Researcher: The starting design is a nanobody against an ABC-type polar-amino-acid transporter, with each chain numbered sequentially rather than by an antibody scheme.

Target: MADNTQSQAAQVTDDNEVVVSIRDLHKTYDGETVILKGIDLDVHRGEVVVVLGPSGSGKSTMLRCVNLLETPTSGQIVFEGQDITAKGVDINAVRQKLGMVFQQFNLFPHLSVKKNVMIAQEKVLKRSPEEAERIAVEELTKVGLAERIDFMPSQLSGGQQQRVAIARALAMNPHVMLFDEATSALDPELVRDVLGVMRDLAREGMTMIVVTHEMGFARDVADRVVFMDGGVIVEQGTPEEVFDHPKSERTKEFLGNIKDV

Starting nanobody: QVQLVETGGGLVQPGGSLKLSCAASGSVINRYTMGWYRQAPGKQRELVATMFVGGATLSEDSVKGRFTISRDNAKNTVYLQMNSLKPEDTAVYYCNALRPYRLYLDYWGQGTQVTVSS

The predicted pose of the binder on its target:
Amino acid sequence: MADNTQSQAAQVTDDNEVVVSIRDLHKTYDGETVILKGIDLDVHRGEVVVVLGPSGSGKSTMLRCVNLLETPTSGQIVFEGQDITAKGVDINAVRQKLGMVFQQFNLFPHLSVKKNVMIAQEKVLKRSPEEAERIAVEELTKVGLAERIDFMPSQLSGGQQQRVAIARALAMNPHVMLFDEATSALDPELVRDVLGVMRDLAREGMTMIVVTHEMGFARDVADRVVFMDGGVIVEQGTPEEVFDHPKSERTKEFLGNIKDV
Amino acid sequence: QVQLVETGGGLVQPGGSLKLSCAASGSVINRYTMGWYRQAPGKQRELVATMFVGGATLSEDSVKGRFTISRDNAKNTVYLQMNSLKPEDTAVYYCNALRPYRLYLDYWGQGTQVTVSS
Repeated sequence: MADNTQSQAAQVTDDNEVVVSIRDLHKTYDGETVILKGIDLDVHRGEVVVVLGPSGSGKSTMLRCVNLLETPTSGQIVFEGQDITAKGVDINAVRQKLGMVFQQFNLFPHLSVKKNVMIAQEKVLKRSPEEAERIAVEELTKVGLAERIDFMPSQLSGGQQQRVAIARALAMNPHVMLFDEATSALDPELVRDVLGVMRDLAREGMTMIVVTHEMGFARDVADRVVFMDGGVIVEQGTPEEVFDHPKSERTKEFLGNIKDV
Repeated sequence: QVQLVETGGGLVQPGGSLKLSCAASGSVINRYTMGWYRQAPGKQRELVATMFVGGATLSEDSVKGRFTISRDNAKNTVYLQMNSLKPEDTAVYYCNALRPYRLYLDYWGQGTQVTVSS
């Protein structure tokens, strides 16, 4: 029998829970190169947040701090009630719940598509090979690659490789998906299928933080758009508020450059 | 609140075909992973076929090649085309709508009986 209600009294409603809380986040490299200058951002369960901004704005650095691939210089990140910037945190346990997809595909070239999706399930989650395979087949089917599970990465287009990377992240049962310029290295004809998978995840209720330049994607699925420039959040709001009624001249300038293309 | 109503069940001879329908109201089905399940007398309910939000499908081994799940978004309806029916397919068939990444908010229909018998 499926439990389609919150029968346990301790359950919290999805719509108001803050899943990722970022407070006064700073990042400086080598003591001199300042990238983030105080970021405050909350992401709620089931919320799709799209982060826009020019190159060098700090978008990717912020996202990598959330995943603890970059260590913040100061500030706090709380994930599902746990301060993940505190000392003594089990970083590997946190990363299991944060699926991340990079611009680079990062597939193991010597493993098949199926084995790329299986390996972390077996090694990190300690799943049996049979369970890992079942889940890999399900996730690859979901992203439209059921007919290619036995292929090697070299036999796939860049768009197909990126969809494998998404399936790999999903196989770990993440609570939040982080996308760091997932389509930026793809030829334009390959972008649509990857964005399609991301749209499907958004429609299925995945909590997502997406660093991208794809304005159409943001309009289609974002609950909130965050515009960053110079290491700070300049403004944020619904896609309508930010795209159609920008308040900041920096935002207007950025949007004007994109629209002229 | 999604409400699901299955229709199209009935009595059919072995080797025959049926097409089940699951009409949804209260929300659009393209936001849900849609599933068909079945429960034979004395057995646990089991998944038969799944349609993901993006349109990809997955069928369980016992029905692969014989059953096809499909969706008509304009009619807000999911179908199960059942071919080459066997007595072992006799069960109540249930439609399910699920959003897998929210706190499990899933909905079930009341079911439709399929009986495969001479």

How does it sit?

Modeller: All structures and binding effects here are computed predictions, not measurements. The binder's CDR2 lies across two helical patches: Phe52, Ala56 and Leu58 cover the target's Glu138, Thr141 and Lys142, while Val53 meets its Asp200, Arg203 and Glu204. Thr33 in CDR1 hydrogen-bonds to that same Glu204.

In CDR3, Arg99 bonds to the backbone of target Arg203, and Pro100 rests on Glu204. Binder Tyr101 hydrogen-bonds to target Lys142 and lies against Leu201, Glu204, Gly205 and Met206. Binder Arg102 forms a salt bridge with target Asp15.

Researcher: What happens with V53I and L103F together?

Modeller: That variant is far less likely to bind, by the model. Binder Val53 fits against target Asp200, Arg203 and Glu204, while Leu103 in CDR3 only grazes target Gln11 and Val12. With both enlarged, no reliable pose emerges. Crowding is plausible, but either swap could be responsible.

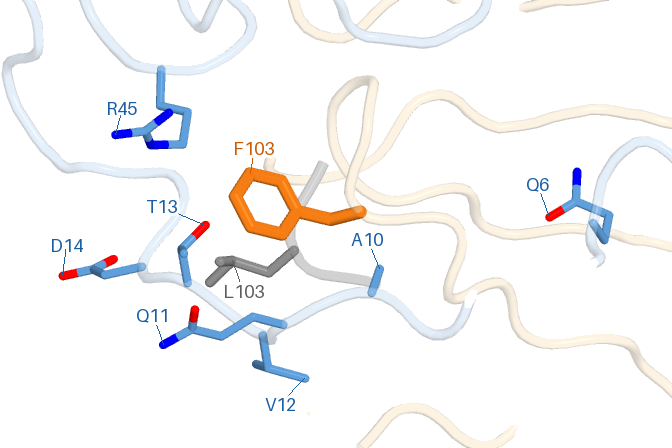
L103F near target Gln11 and Val12, with the old side chain gray, the new one orange and target residues blue. In every panel, a dashed line is a polar contact in that particular model; the text follows the consensus of the predictions, so the two can differ.

Researcher: And R102S alone?

Modeller: A large predicted loss. The binder's arginine pairs with target Asp15 and leans on Gly205, and with serine the model cannot place the nanobody convincingly. Serine has neither the reach nor the charge, and one or both probably matter here.

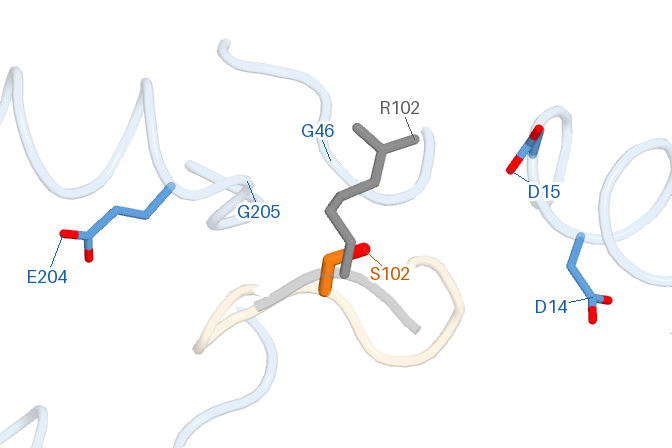
R102S with target Asp15, Gly46 and Gly205.

Researcher: What about L103P?

Modeller: It is a predicted gain and becomes the parent sequence. Proline gives up leucine's faint touch and makes no lasting target contact. Binder Phe52 picks up target Thr141, but Arg99 loses its bond to the Arg203 backbone, and Arg102 leaves Asp15 and Gly205 for the like-charged target Arg45. These contacts do not explain the gain, though they suggest the salt bridge itself is dispensable.

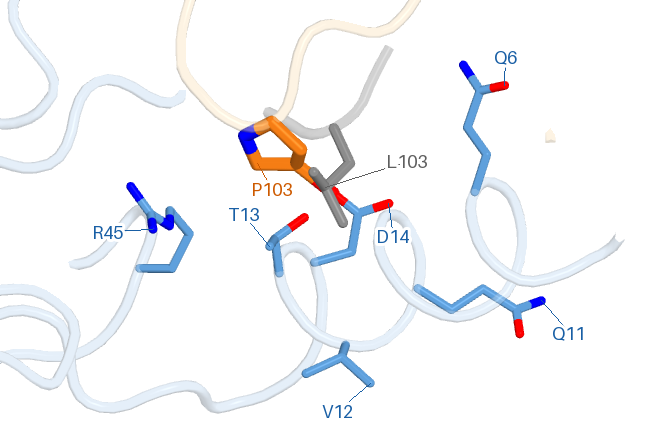
L103P near target Gln11, Val12 and Arg45.

Researcher: How does F52Y do on that parent sequence?

Modeller: The binding prediction is essentially unchanged, so the swap is not kept. The ring still covers target Glu138 and Lys142, and its new hydroxyl hydrogen-bonds to Glu138, but contact with Thr141 goes. An exposed hydrogen bond competes with water, which may limit its value.

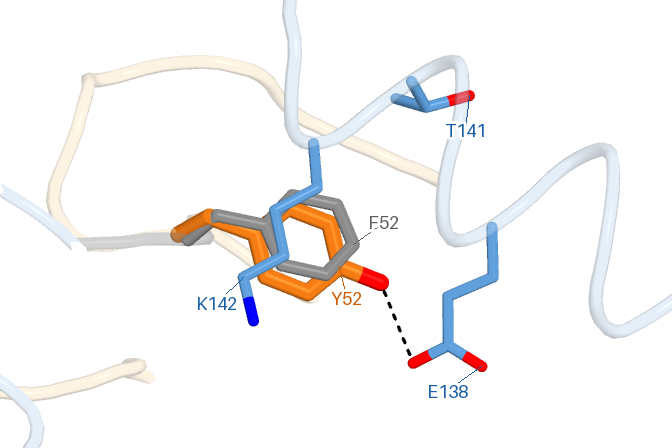
F52Y against target Glu138, Thr141 and Lys142.

Researcher: Next is V53I with P100F.

Modeller: The model makes this pair much less likely to bind. In the parent sequence, Val53 touches target Asp200 and Glu204, and Pro100 also meets Glu204. The variant has no dependable pose, perhaps because both swaps add bulk around one glutamate. Ile53 is again under suspicion, but again has company.

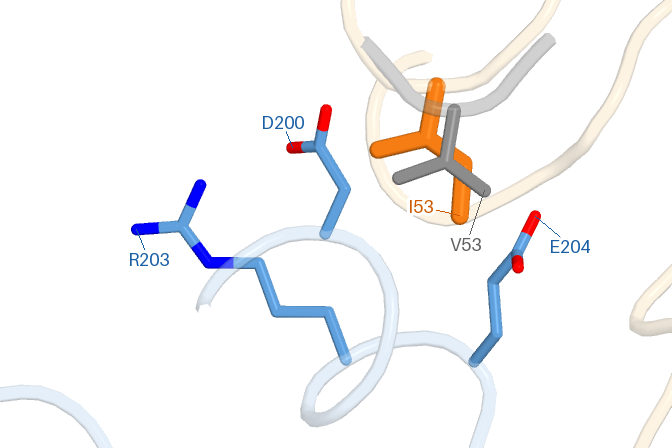
V53I beside target Asp200, Arg203 and Glu204.

Researcher: What does P100L do by itself?

Modeller: It brings a predicted loss. Leucine keeps proline's contact with target Glu204, reaches Lys142, and hydrogen-bonds to Glu204 through its backbone, which now has the NH that proline lacks. The pose shifts: binder Val53 also bonds to Glu204, Arg99 and Arg102 recover their original polar partners, and Phe52 leaves target Thr141. The contacts look favorable and do not account for the result.

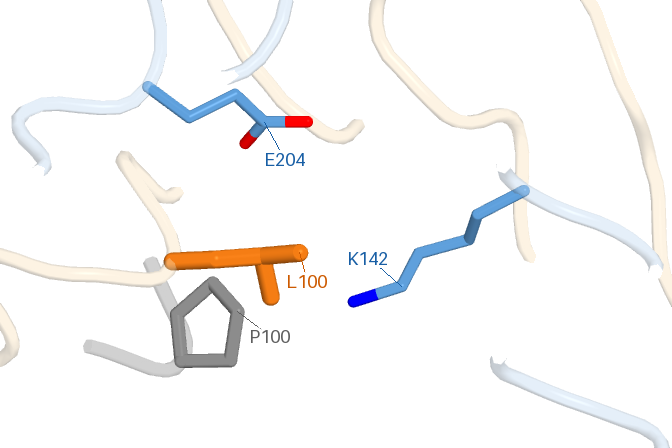
P100L with target Lys142 and Glu204.

Researcher: Take F52N, T57S, P100Y and P103T together.

Modeller: Predicted binding falls sharply, and no credible pose remains. Asparagine removes the binder's ring from target Glu138, Thr141 and Lys142, while tyrosine adds bulk where Pro100 meets target Glu204. Binder Thr57 only brushes Thr141, and Pro103 has no regular partner. The first two swaps look more disruptive, but none is isolated.

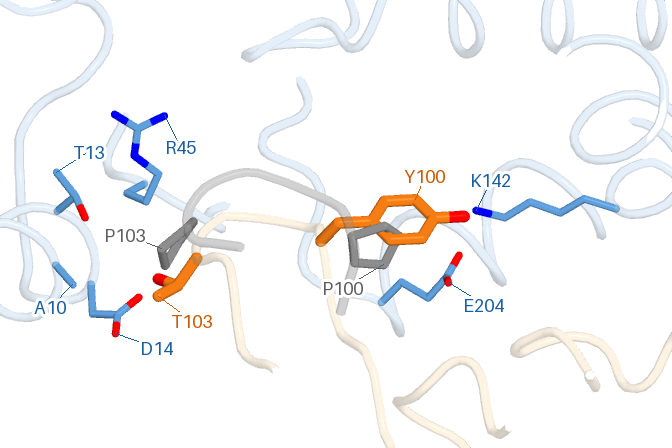
P100Y and P103T laid onto the parent sequence's pose, near target Arg45, Lys142 and Glu204.

Researcher: And P103G?

Modeller: It is about as likely to bind, by the model, and Pro103 stays. Glycine just skims target Gln11. In a shifted pose, binder Arg99 regains the Arg203 backbone, Arg102 trades target Arg45 for Asp15 and Gly46, and Phe52 leaves Thr141. Since flexible glycine matches rigid proline, shedding leucine's side chain may matter more than stiffening the loop.

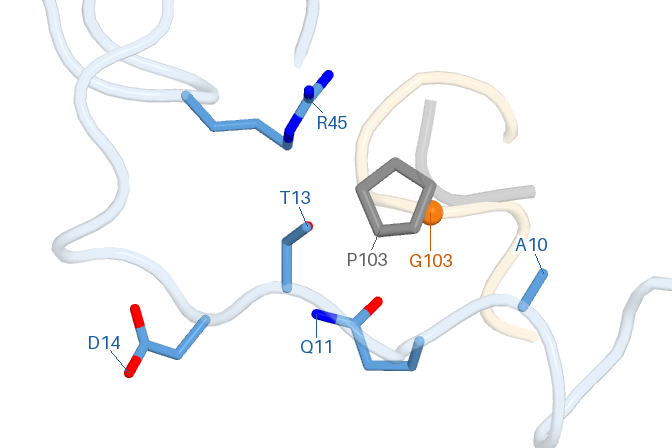
P103G near target Gln11 and Arg45.

Researcher: What if F52Y and P100L are combined?

Modeller: There is no clear predicted change, so the parent sequence stands. Binder Tyr52 bonds to target Glu138 and rests on Lys142, giving up Thr141. Leu100 touches target Lys142 and Glu204, bonding to the latter backbone to backbone. The pose moves, with the same polar gains at binder Val53, Arg99 and Arg102 as for P100L alone. Tyrosine seems to offset leucine's cost.

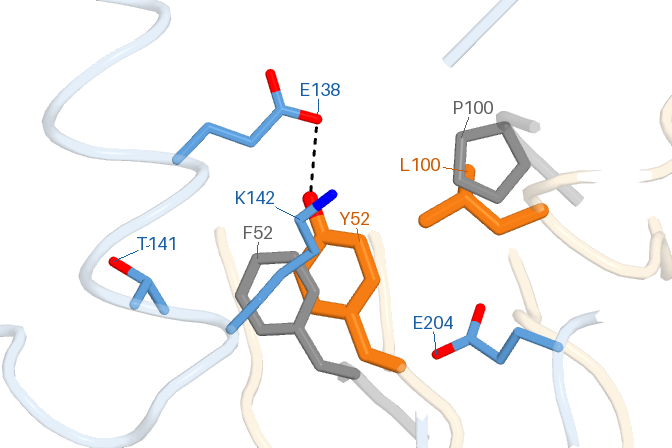
F52Y and P100L with target Glu138, Thr141, Lys142 and Glu204.

Researcher: Now R31L, F52I, G54Y and T57S.

Modeller: A steep predicted loss, with no trustworthy placement. Binder Arg31, Gly54 and Thr57 lie at the fringe, lightly touching target Arg203, Asp200 and Thr141 respectively. Isoleucine removes the flat ring over target Glu138 and Lys142, and tyrosine replaces a glycine that the CDR2 turn may need. The effects cannot be separated.

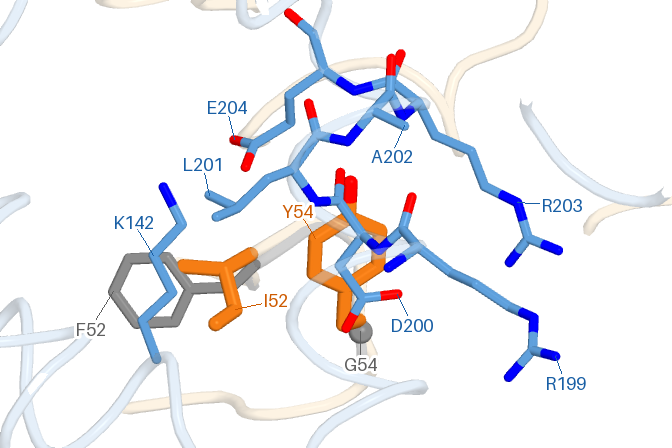
F52I and G54Y laid onto the parent sequence's pose, near target Lys142, Asp200 and Arg203.

Researcher: How about F52Y, L98R, R99K and Y104E?

Modeller: This variant is more likely to bind, by the model, and all four swaps carry forward. Binder Tyr52 again bonds to target Glu138 and covers Lys142. In the parent sequence, Arg99 bonds to the backbone of target Glu204, whereas Lys99 bonds to that of Arg203 and still lies against Glu204. Binder positions 98 and 104 make no consistent contact before or after. The pose adjusts, returning Arg102 to target Gly205. F52Y alone is neutral, so the CDR3 swaps probably contribute, though none can be singled out.

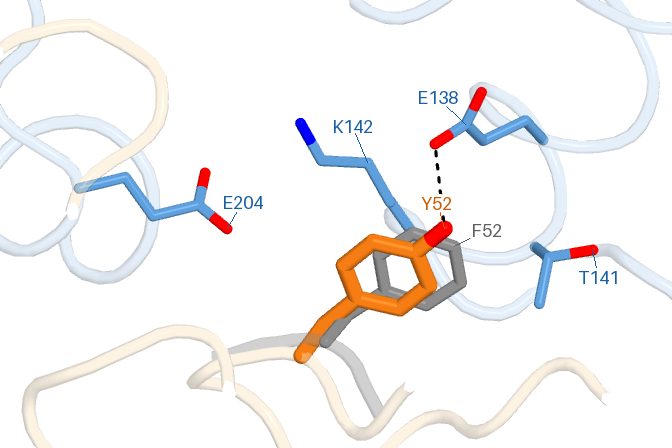
F52Y with target Glu138, Thr141, Lys142 and Glu204.

Researcher: On that background, what do P100L and D106N give?

Modeller: A predicted gain, making this the new parent sequence. The pose shifts, and Leu100 keeps proline's contact with target Glu204 while adding backbone hydrogen bonds to it. Binder position 106 loses a negative charge but has no stable target contact either way. P100L has now appeared in a loss, a tie and a gain, so either its value depends on its surroundings or Asn106 supplies the benefit.

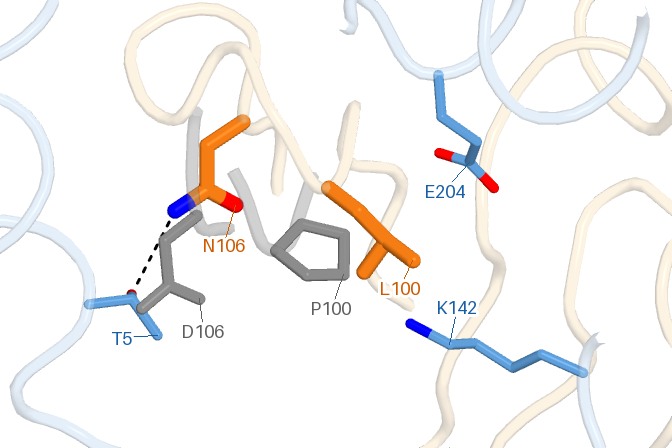
P100L and D106N with target Thr5, Lys142 and Glu204.

Researcher: What follows from T33K and L58F?

Modeller: The model rates the variant less likely to bind. Binder Thr33 hydrogen-bonds to target Glu204, but lysine, despite its complementary charge, merely grazes target Asp3. Phe58 covers target Glu138 and Thr141 as leucine does. Binder Ala56 gains contact with target Lys142, while Tyr101 loses its bond to that lysine and Leu100 loses one to Glu204. Lysine may be too long for this spot, though Phe58 could share the blame.

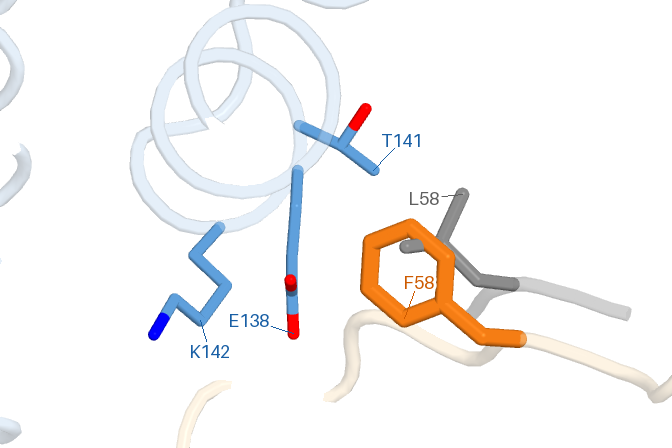
L58F against target Glu138, Thr141 and Lys142.

Researcher: Consider G54L, L58E, L100P and E104N.

Modeller: The predicted loss is large, and the model settles on no pose. Glu58 puts a negative charge where leucine meets target Glu138, Pro100 removes a backbone donor facing target Glu204, and Leu54 adds bulk near target Asp200. Asn104 should ease the repulsion that binder Glu104 now has with target Asp15, but any benefit is hidden among the other swaps.

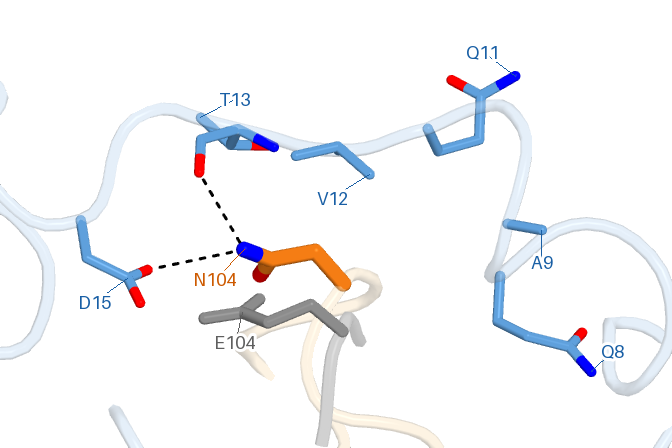
E104N near target Gln11, Val12 and Asp15.

Researcher: And R98Y alone?

Modeller: That is a predicted loss. Binder Arg98 lightly touches target Glu204, while tyrosine finds no steady partner. Binder Arg102 gains a bond to the backbone of target Arg45, and Trp108 meets target Asp3, but Tyr101 loses its bond to Lys142. Arginine may help through its charge near the glutamate, or by supporting the shape of CDR3.

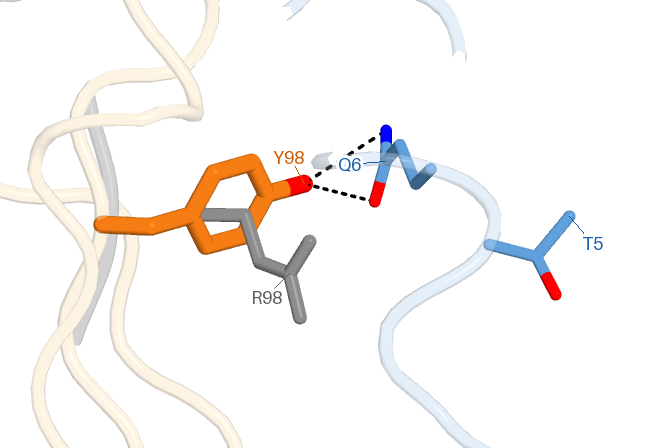
R98Y near target Thr5 and Gln6.

Researcher: What about I29V in CDR1?

Modeller: Predicted binding holds level, and Ile29 stays. Neither side chain keeps contact with the target, so trimming a methyl group plausibly matters little. Binder Arg31 moves away from the like-charged target Arg203, and Val53 loses touch with Asp200.

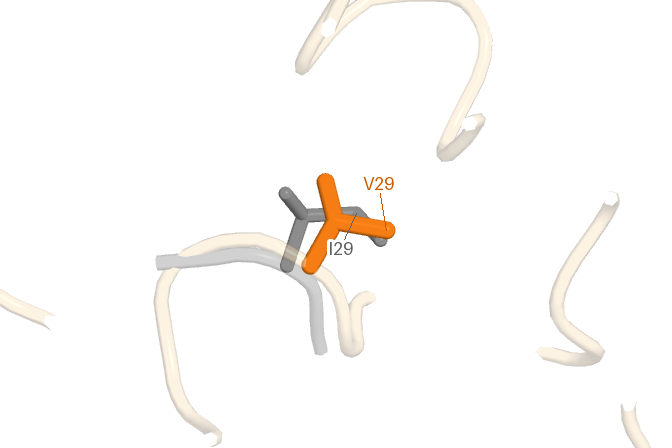
I29V, with no target residue close enough to be drawn.

Researcher: And Y101D?

Modeller: It is far less likely to bind, by the model, and has no convincing pose. The binder's tyrosine spans target Leu201, Glu204, Gly205 and Met206, bonds to Lys142, and pairs with the Glu204 backbone. Aspartate could attract the lysine in principle, but it probably leaves the greasy patch uncovered and repels Glu204.

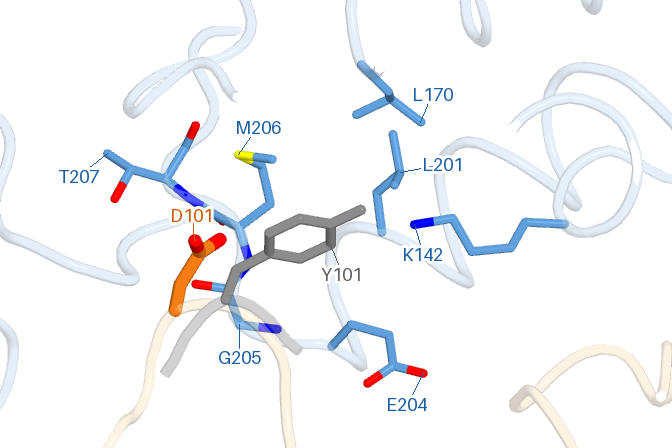
Y101D laid onto the parent sequence's pose, among target Lys142, Leu201, Glu204 and Met206.

Researcher: Which design comes out best overall?

Modeller: The one carrying F52Y, L98R, R99K, P100L, L103P, Y104E and D106N. It is a large predicted gain over the start, with a moderately confident interface.

Final nanobody: QVQLVETGGGLVQPGGSLKLSCAASGSVINRYTMGWYRQAPGKQRELVATMYVGGATLSEDSVKGRFTISRDNAKNTVYLQMNSLKPEDTAVYYCNARKLYRPELNYWGQGTQVTVSS

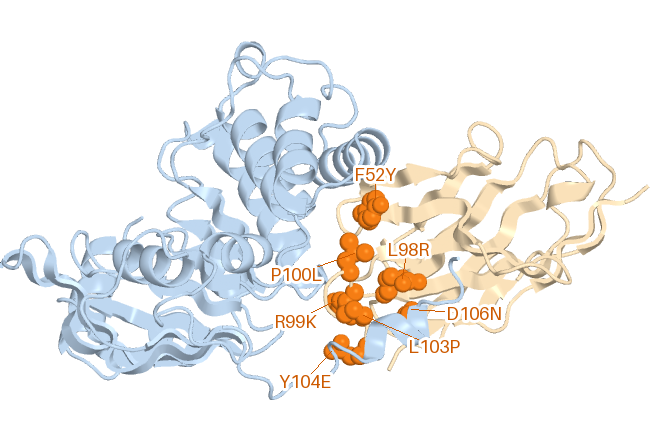
The final complex, with the target pale blue, the binder pale orange and side chains that differ from the start as orange spheres.

Researcher: So what does this target want from a binder?

Modeller: The predictions favor surrounding target Glu204 with hydrogen bonds, from binder Thr33 and the backbones of Val53, Leu100 and Tyr101, although Leu100 pays off only alongside other swaps. The clearest side-chain preferences are tyrosine at binder 101, covering target Leu201 and Met206 while reaching Lys142, and arginine at 102, near target Asp15 and Gly205. They also favor arginine over tyrosine at 98, and proline or glycine at 103. Over the target's Glu138 to Lys142 helix, an aromatic ring at binder 52 and leucine at 58 fit, while a positive side chain at 99 reaches the backbone around target Arg203.

The predictions argue most directly against aspartate at 101 and serine at 102. Extra bulk at 53 or 54, a ring at 100, losing the ring at 52, lysine at 33 and glutamate at 58 also look risky, though that evidence comes only from combined swaps.